A tryptophan ends the chain of this target, a NIF system FeS cluster assembly NifU C-terminal domain-containing protein from Coriobacteriales, and its large indole ring is the landmark of the site. The binder is an antibody Fv. All structures and outcomes here are computed from a structural model, so they are plausible but untested by experiment.

Target sequence: MADEQRTPVNRELLDATLGVIRQSLQADGGDVVLVNVDDEGVVTLEMQGACAGCPLSSYDMSEGIERILKEHVPGVTKVEPAMAW

Starting Fv: VH: QVQLQQSGPRLVRPSQTLSLTCAISGDSVSSTSAAWSWIRQSPSRGLEWLGRTYYQNRWHNDYAVSVKSRITVNPDTSRNQFTLQLNSVTPEDTALYYCARVNVNPSEDTRGAFDYWGQGTLVTVSS VL: QSALTQPASVSGSPGQSITISCTGTSSDSRLLKYVNWYQQHPDKAPKVLLYEVSKRPSGVSSRFSGSKSGNTASLTISGLQAEDQADYHCSSVTSNSQRVFGGGTKLTVL

The predicted pose of the binder on its target:
């Protein structure tokens, strides 16, 4: 295997998986928007609606989403909320 | 009231490591309502964010792309301070260095802005 | 290179209004979502004037206001006073989470 090389993030699979996650968030009045995926596999998400604007709430949501994305989307290494700070 | 007090050498030789310390009073380096940054200022490049450390469930670090390979920012909870280490300096690293706090609490004033700054340390890199 | 462009200098007379621009690259759609403005007097650290585009911290005069349109954020200072003579910096966050500052604008009060 290419043990020092990262697998690129599959954008089609990422978008599909986020689509499923988004349906669950929308049931609770939230939403999530993809902001960026970098070369290190870090996915940046903007939390919207009921889950927007709070750093602690945003980190809790991003950790949950991170677990799902890492399980289903090869190449994802970390999920972070988009920060004003 | 939050105060940031900087210390460290003001002259560093090329290829050496620049090390600065920022001591915090009136807040905790481990506060979940703050992030702790280093920023430098030079006539040619203006204000330039270098990196930060902060605690949100664990310690996080973020670094500017331009210095990512050479920079480390570490908290020191026992002394309530945080440090900058910048390796392999050149004369291009000559600048006025600031530490600064950013408020991350969405219900408070100045969210996302650098609301408290240290006094500044002019560091010259010269042989 | 900074992703944010400010004019190098602006000037105005006491009592007038001036506007300082901060223009981001059009290729980064996240840039300028969160814009902060800082005032810096000579030999002093910067001080927050505005955050999140247009919000004023407690203790900052209502003479300072902020706005954004397209890829340009603006700081407007009304009723210019001699003490407003300073350098002004905008800052924001890029789509790859880099904190960036504009090059700064020197305001001269004539």
């Amino acid at each position: 295997m290419a043990d020092e090389q990262r697998t690129p993030v599959n954008r089609e699979l990422l978008d599909a998986t986020l689509g499923v996650i988004r349906q669950s968030l929308q049931a609770d009045g939230g939403d999530v928007v993809l902001v960026n995926v970098d070369d290190e596999g870090v996915v940046t998400l903007e939390m919207q609606g009921a889950c927007a604007g709070c750093p602690l709430s945003s980190y809790d949501m991003s950790e949950g989403i991170e677990r799902i994305l890492k399980e289903h989307v090869p190449g994802v290494t970390k999920v972070e909320p988009a920060m004003a700070w | 009231q939050v105060q940031l007090q900087q210390s460290g050498p003001r002259l560093v030789r090329p290829s050496q490591t620049l090390s600065l310390t920022c001591a915090i009073s009136g807040d905790s380096v481990s506060s979940t309502s703050a992030a702790w940054s280093w920023i430098r200022q030079s006539p040619s490049r203006g204000l330039e964010w270098l990196g930060r450390t902060y605690y949100q469930n664990r310690w996080h670090n973020d670094y500017a792309v331009s210095v990512k390979s050479r920079i480390t920012v570490n908290p020191d909870t026992s002394r309530n301070q945080f440090t900058l280490q910048l390796n392999s300096v050149t004369p291009e690293d000559t600048a006025l260095y600031y530490c600064a706090r950013v408020n991350v609490n969405p219900s408070e004033d100045t969210r996302g802005a650098f609301d408290y700054w240290g006094q500044g340390t002019l560091v010259t890199v010269s042989s | 290179q900074s992703a944010l462009t400010q004019p190098a200098s602006v000037s105005g007379s006491p009592g007038q209004s001036i506007t300082i621009s901060c223009t981001g690259t059009s290729s980064d759609s996240r840039l300028l979502k969160y814009v902060n403005w800082y005032q810096q007097h000579p030999d002093k650290a910067p001080k927050v004037l505005l955050y999140e585009v247009s919000k004023r911290p407690s203790g900052v005069s209502s003479r300072f206001s902020g706005s954004k349109s397209g890829n340009t954020a603006s700081l407007t200072i009304s009723g210019l006073q001699a003490e407003d003579q300073a350098d002004y910096h905008c800052s924001s966050v890029t789509s790859n989470s880099q904190r960036v500052f504009g090059g700064g604008t020197k305001l001269t009060v004539l």

Numbering runs sequentially along each chain, not by an antibody scheme. Binder residues are marked heavy or light, and all others belong to the target.

In the starting design, target Trp85 lies against heavy Ala35, Arg52, Tyr54, Val102 and Val104, while heavy Arg52 and light Arg99 hydrogen bond to its backbone. Light CDR1 covers the preceding stretch, target Ala82 to Ala84, and heavy CDR2 meets target Tyr59. Salt bridges join light Lys33 to target Glu46 and heavy Lys68 to target Glu40. Each candidate makes one substitution in the incumbent, the best design so far, and is compared with it.

Light Ser95Gly, in CDR3, is predicted to bind more weakly than the starting design. The serine only grazes target Val35 and Asn36, yet with glycine the complex cannot be placed reliably. So little contact hardly explains the loss, though glycine may make the loop too flexible. The serine stays.

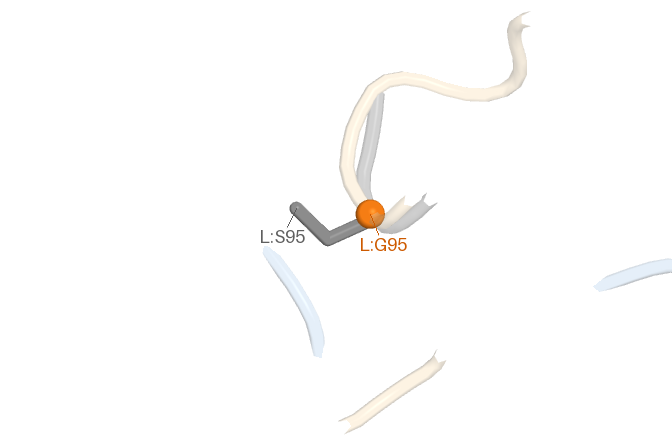
Light Ser95Gly is laid onto the earlier pose, with the old residue in gray, the new in orange, and no target residue, elsewhere blue, near enough to draw. In every panel, a dashed line is a polar contact in that particular model; the discussion ignores those that don't recur across predictions.

Heavy His60Trp, in CDR2, gives a candidate that is predicted to bind worse. The histidine rests against target Tyr59, whereas the tryptophan variant has no dependable binding geometry. A larger ring could offer a tyrosine more surface, but this one may not fit, and it is dropped.

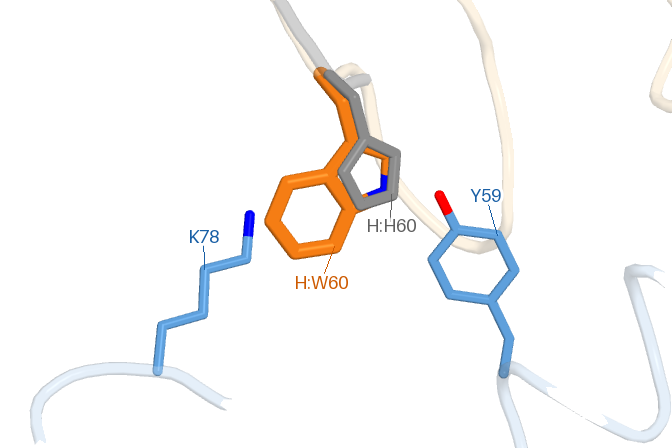
Heavy His60Trp is overlaid on the earlier pose beside target Tyr59 and Lys78.

With heavy Arg111Tyr, in CDR3, the Fv is predicted to bind more tightly. The arginine lies against target Gly53 and hydrogen bonds to its backbone. The tyrosine gives that up and settles against target Ala84 and Trp85. A fairly rigid aromatic side chain probably suits these nonpolar neighbors better than a flexible, charged one. This candidate becomes the incumbent.

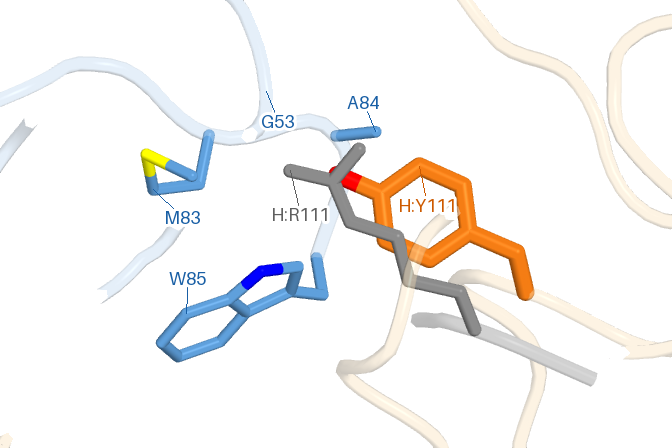
Heavy Arg111Tyr is shown with target Gly53, Met83, Ala84 and Trp85.

Heavy Arg52Glu, in CDR2, is predicted to bind far more weakly than the new incumbent. The arginine both presses against target Trp85 and donates a hydrogen bond to its backbone, while the glutamate variant finds no convincing placement. Glutamate cannot donate that bond, and its charge may repel the carboxylate that ends the target chain. Arginine is retained.

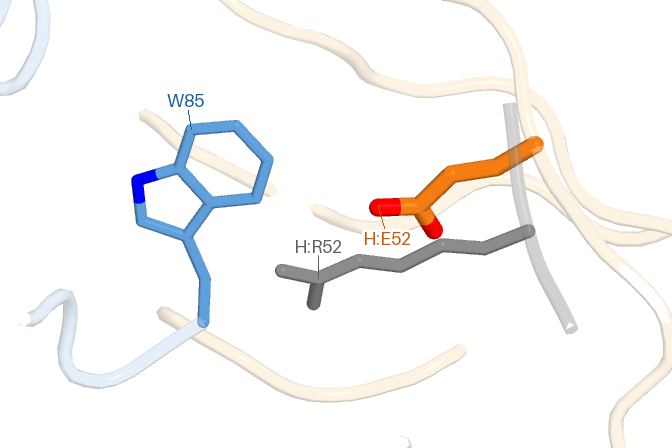
Heavy Arg52Glu appears next to target Trp85.

Heavy Tyr54Lys, in the same loop, is predicted to bind much worse. In the incumbent, the tyrosine touches target Tyr59 and Trp85 and hydrogen bonds to the former. With lysine, the arrangement of the complex is uncertain. A slender, charged chain is presumably a poor replacement for a ring between aromatic partners, and the incumbent stands.

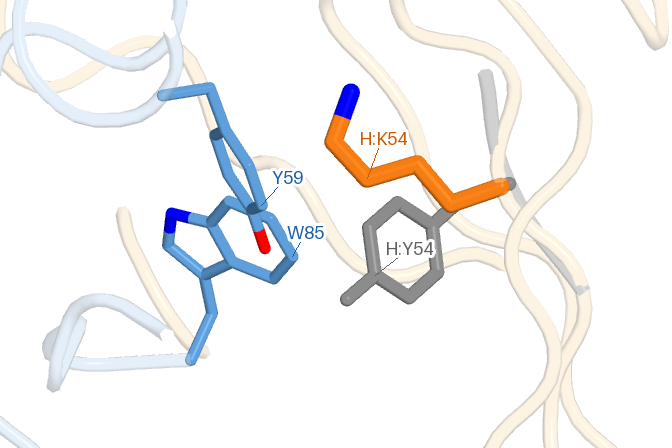
Heavy Tyr54Lys is superimposed on the earlier pose with target Tyr59 and Trp85.

The candidate carrying heavy Gly112Val, in CDR3, is predicted to bind far worse. Glycine only brushes target Ala84 and Trp85, and valine makes fuller contact with both. Elsewhere, heavy Arg58 gains a salt bridge to target Glu63, while light Ser97 loses its hydrogen bond to target Glu80. The added bulk may strain the loop or shift the target, so more contact need not mean a better fit. Glycine is kept.

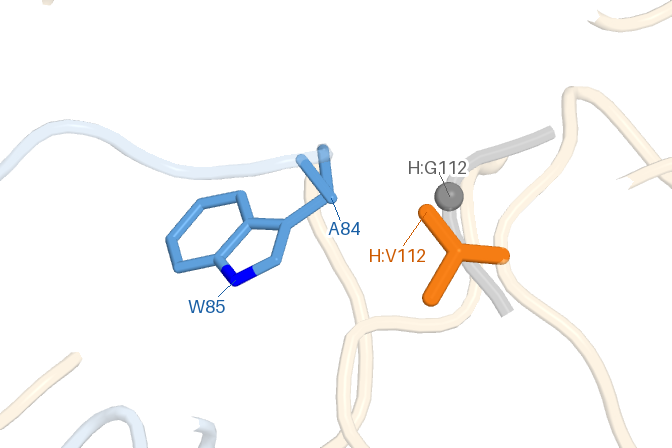
Heavy Gly112Val is drawn with target Ala84 and Trp85.

Light Tyr34Arg, in CDR1, is predicted to bind more weakly and is set aside. Both side chains lie against target Ala84, so the contacts do not explain the difference. Possibly a ring covers the alanine's methyl group better than a charged chain does.

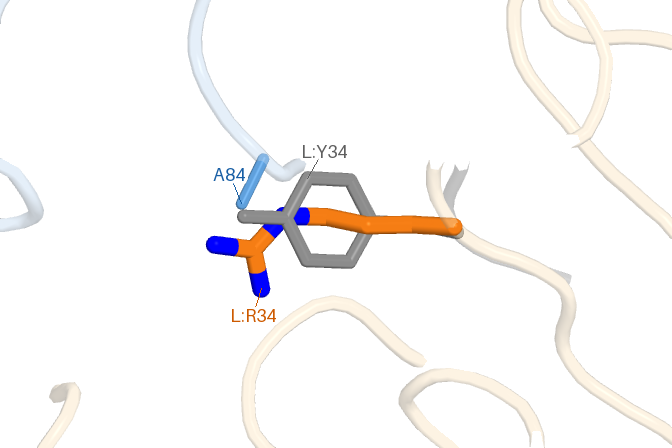
Light Tyr34Arg is seen beside target Ala84.

After light Val35Ala, at the next position, the Fv is predicted to bind worse. Neither residue touches the target consistently. The changes elsewhere even look helpful: heavy Arg58 pairs with target Glu63 and leaves the like charge of target Lys78, and light Arg99 comes to rest against target Trp85. These do not account for the outcome, which may reflect lost support within the light chain. Valine remains.

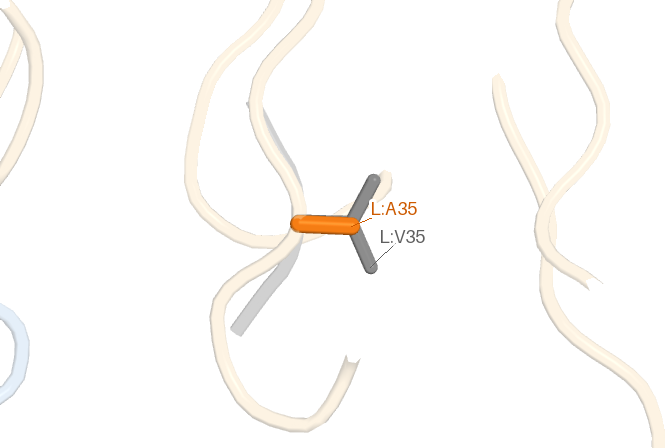
Light Val35Ala is shown with no target residue close enough to draw.

Heavy Arg52Leu is predicted to bind more weakly than the incumbent. Leucine scarcely reaches target Trp85 and cannot make the arginine's hydrogen bond to its backbone. Light Arg30 gains a salt bridge to target Glu46 and light Val93 meets Trp85, but light Ser97 loses its bond to target Glu80. Since both a neutral and an acidic replacement lose ground, arginine's reach and hydrogen bonding probably matter, and it stays.

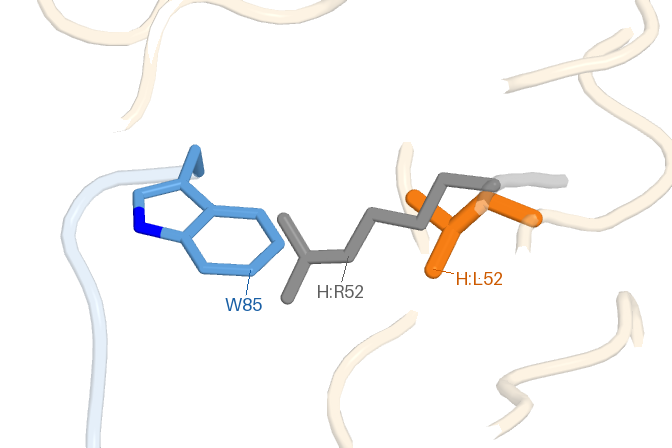
Heavy Arg52Leu is pictured with target Trp85.

Light Ser95Trp yields a candidate that is predicted to bind much more weakly. In the incumbent, serine skims target Val35, Asn36 and Thr44. Tryptophan leans on Asn36, while heavy Val104 and Pro106 pick up target Pro55 and Cys54, respectively. Those changes on the other chain suggest that the large ring shifts the whole Fv. Serine, ahead of both glycine and tryptophan, is retained.

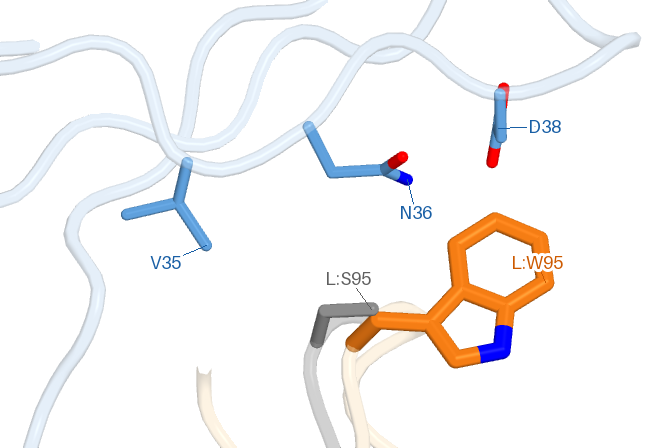
Light Ser95Trp appears with target Val35, Asn36 and Asp38.

With heavy Gln56Tyr, in CDR2, the design is predicted to bind far worse. Tyrosine keeps the glutamine's contact with target Tyr59 and adds target Leu56. Light Ser95 also closes on target Asn36, and heavy Arg58 moves clear of target Lys78. Nothing in these contacts explains so large a loss. The incumbent is unchanged.

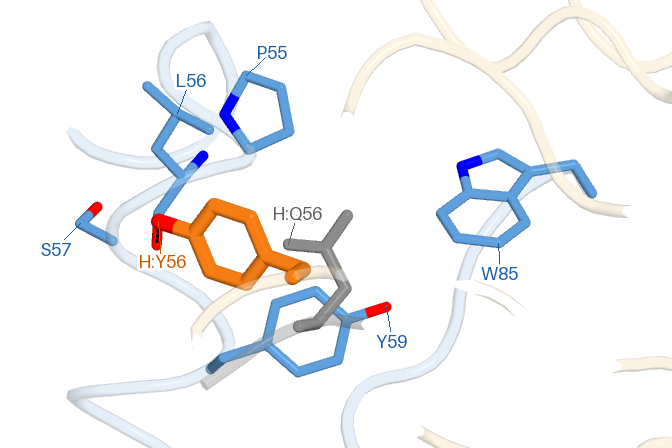
Heavy Gln56Tyr is shown among target Pro55, Leu56, Ser57, Tyr59 and Trp85.

Light Lys33Val, in CDR1, is predicted to bind far more weakly. Lysine forms a salt bridge with target Glu46, and the valine variant has no trustworthy docked position. A short, uncharged side chain cannot pair with the glutamate, which likely removes an anchor for the light chain. Lysine is kept.

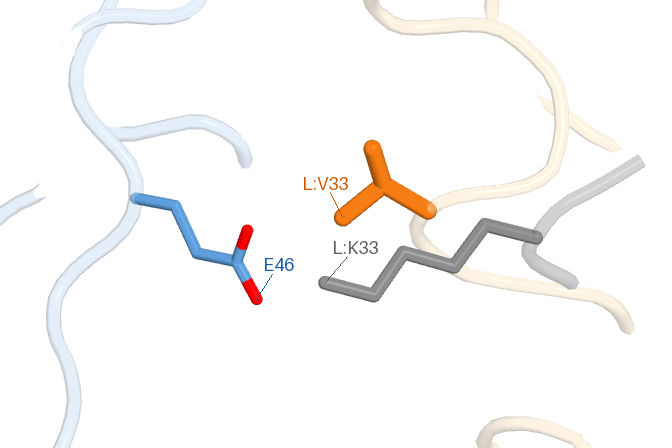
Light Lys33Val is drawn beside target Glu46.

The heavy Tyr111Trp candidate is predicted to bind much worse. Tyrosine contacts both target Ala84 and Trp85, whereas tryptophan holds only Ala84. Arginine at this position also misses Trp85, so the tyrosine's advantage may lie in a shape that fits against that residue. Tyrosine carries forward.

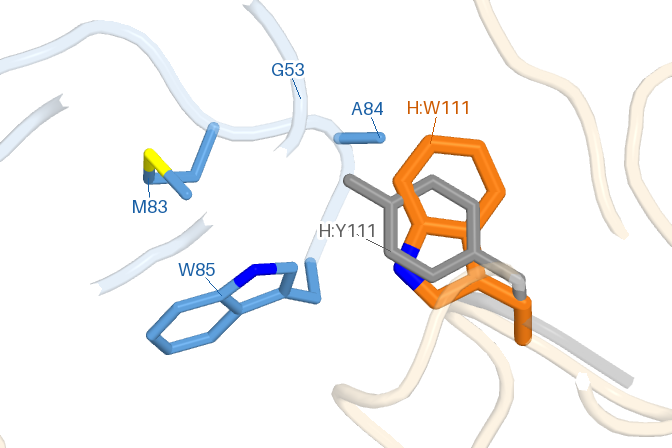
Heavy Tyr111Trp is seen with target Gly53, Met83, Ala84 and Trp85.

Light Ser29Trp, in CDR1, is predicted to bind far worse and is discarded. Serine makes only glancing contact with target Val35, and with tryptophan the model settles on no reliable complex. The indole may crowd this edge of the interface or distort its own loop.

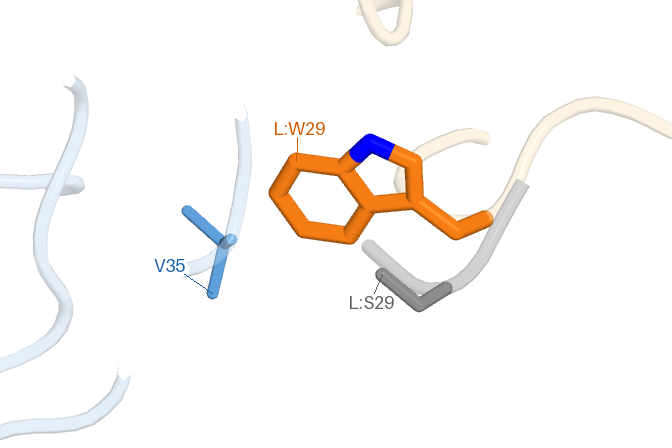
Light Ser29Trp appears near target Val35.

With heavy Val104Leu, in CDR3, the Fv is predicted to bind much more weakly. Valine sits against target Trp85, while the leucine variant cannot be positioned with confidence. Leucine is longer and branches farther from the backbone, which may spoil a close fit around the indole. The incumbent holds.

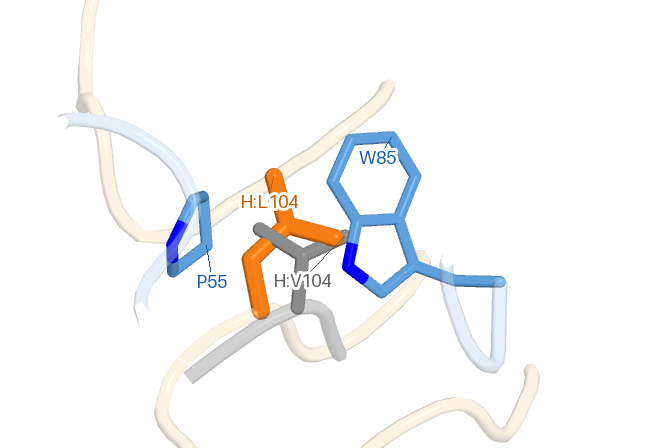
Heavy Val104Leu is shown with target Pro55 and Trp85.

Heavy Val104Ile is predicted to bind worse than the incumbent. Isoleucine preserves the valine's contact with target Trp85, but heavy Ala35 and Val102 lose theirs. Sharing valine's branching may make it less disruptive than leucine, yet its extra carbon seems to nudge the indole away from its other partners. Valine stays.

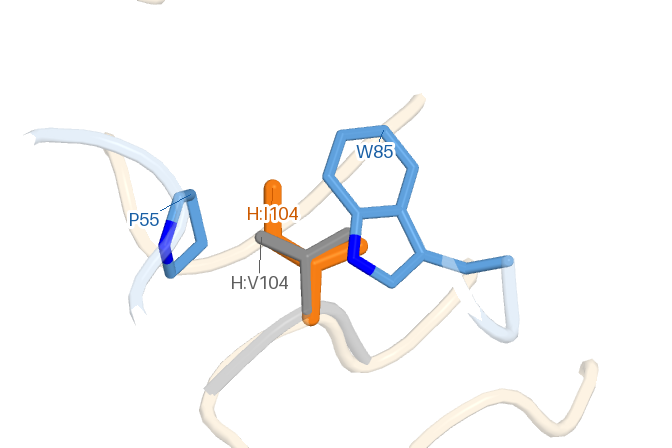
Heavy Val104Ile is pictured beside target Pro55 and Trp85.

Heavy Tyr54Phe is predicted to bind better than the incumbent. Removing the hydroxyl costs the hydrogen bond to target Tyr59, but the ring still lies against Tyr59 and Trp85, and heavy Gln56 and Val104 both gain contact with target Pro55. Taken with the lysine result, this suggests that the ring is what counts, and that losing the hydroxyl lets the neighboring surfaces close up. The substitution is adopted.

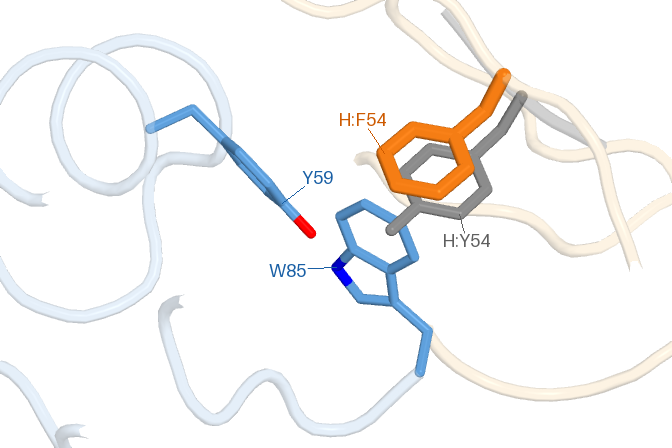
Heavy Tyr54Phe is drawn with target Tyr59 and Trp85.

The best design overall combines heavy Arg111Tyr and heavy Tyr54Phe. It is predicted to bind far better than the starting Fv, with moderate confidence in the modelled interface.

Final Fv: VH: QVQLQQSGPRLVRPSQTLSLTCAISGDSVSSTSAAWSWIRQSPSRGLEWLGRTFYQNRWHNDYAVSVKSRITVNPDTSRNQFTLQLNSVTPEDTALYYCARVNVNPSEDTYGAFDYWGQGTLVTVSS VL: QSALTQPASVSGSPGQSITISCTGTSSDSRLLKYVNWYQQHPDKAPKVLLYEVSKRPSGVSSRFSGSKSGNTASLTISGLQAEDQADYHCSSVTSNSQRVFGGGTKLTVL

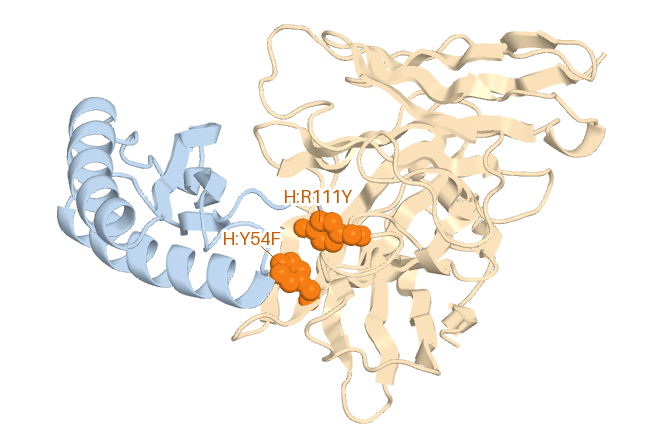
The whole final complex shows the target in pale blue and the binder in pale orange, with the side chains from heavy Tyr54Phe and Arg111Tyr as orange spheres.

The predictions favor a binder that fits closely around target Trp85. That means a small side chain at heavy Ala35, valines at heavy 102 and 104, phenylalanine at heavy 54 to span target Tyr59 and Trp85, and tyrosine at heavy 111 to cover target Ala84 and Trp85. Heavy Arg52 and light Arg99 supply hydrogen bonds to the terminal backbone, and light Tyr34 is preferred to arginine over target Ala84.

Around this core, the modelled interface meets acidic residues with positive charge: light Lys33 at target Glu46, heavy Lys68 at target Glu40 and heavy Arg58 at target Glu63, though only the first is probed by substitution. Heavy Asp62 remains near the like charge of target Glu80, a possible but untested weakness.

The predictions disfavor removing heavy Arg52 or light Lys33, putting positive charge in place of the interface rings, and trimming light Val35 or Ser95. Most consistently, they disfavor added bulk, whether at heavy 104, 111 and 112 beside the tryptophan or as large aromatics at heavy 56 and 60 and light 29 and 95.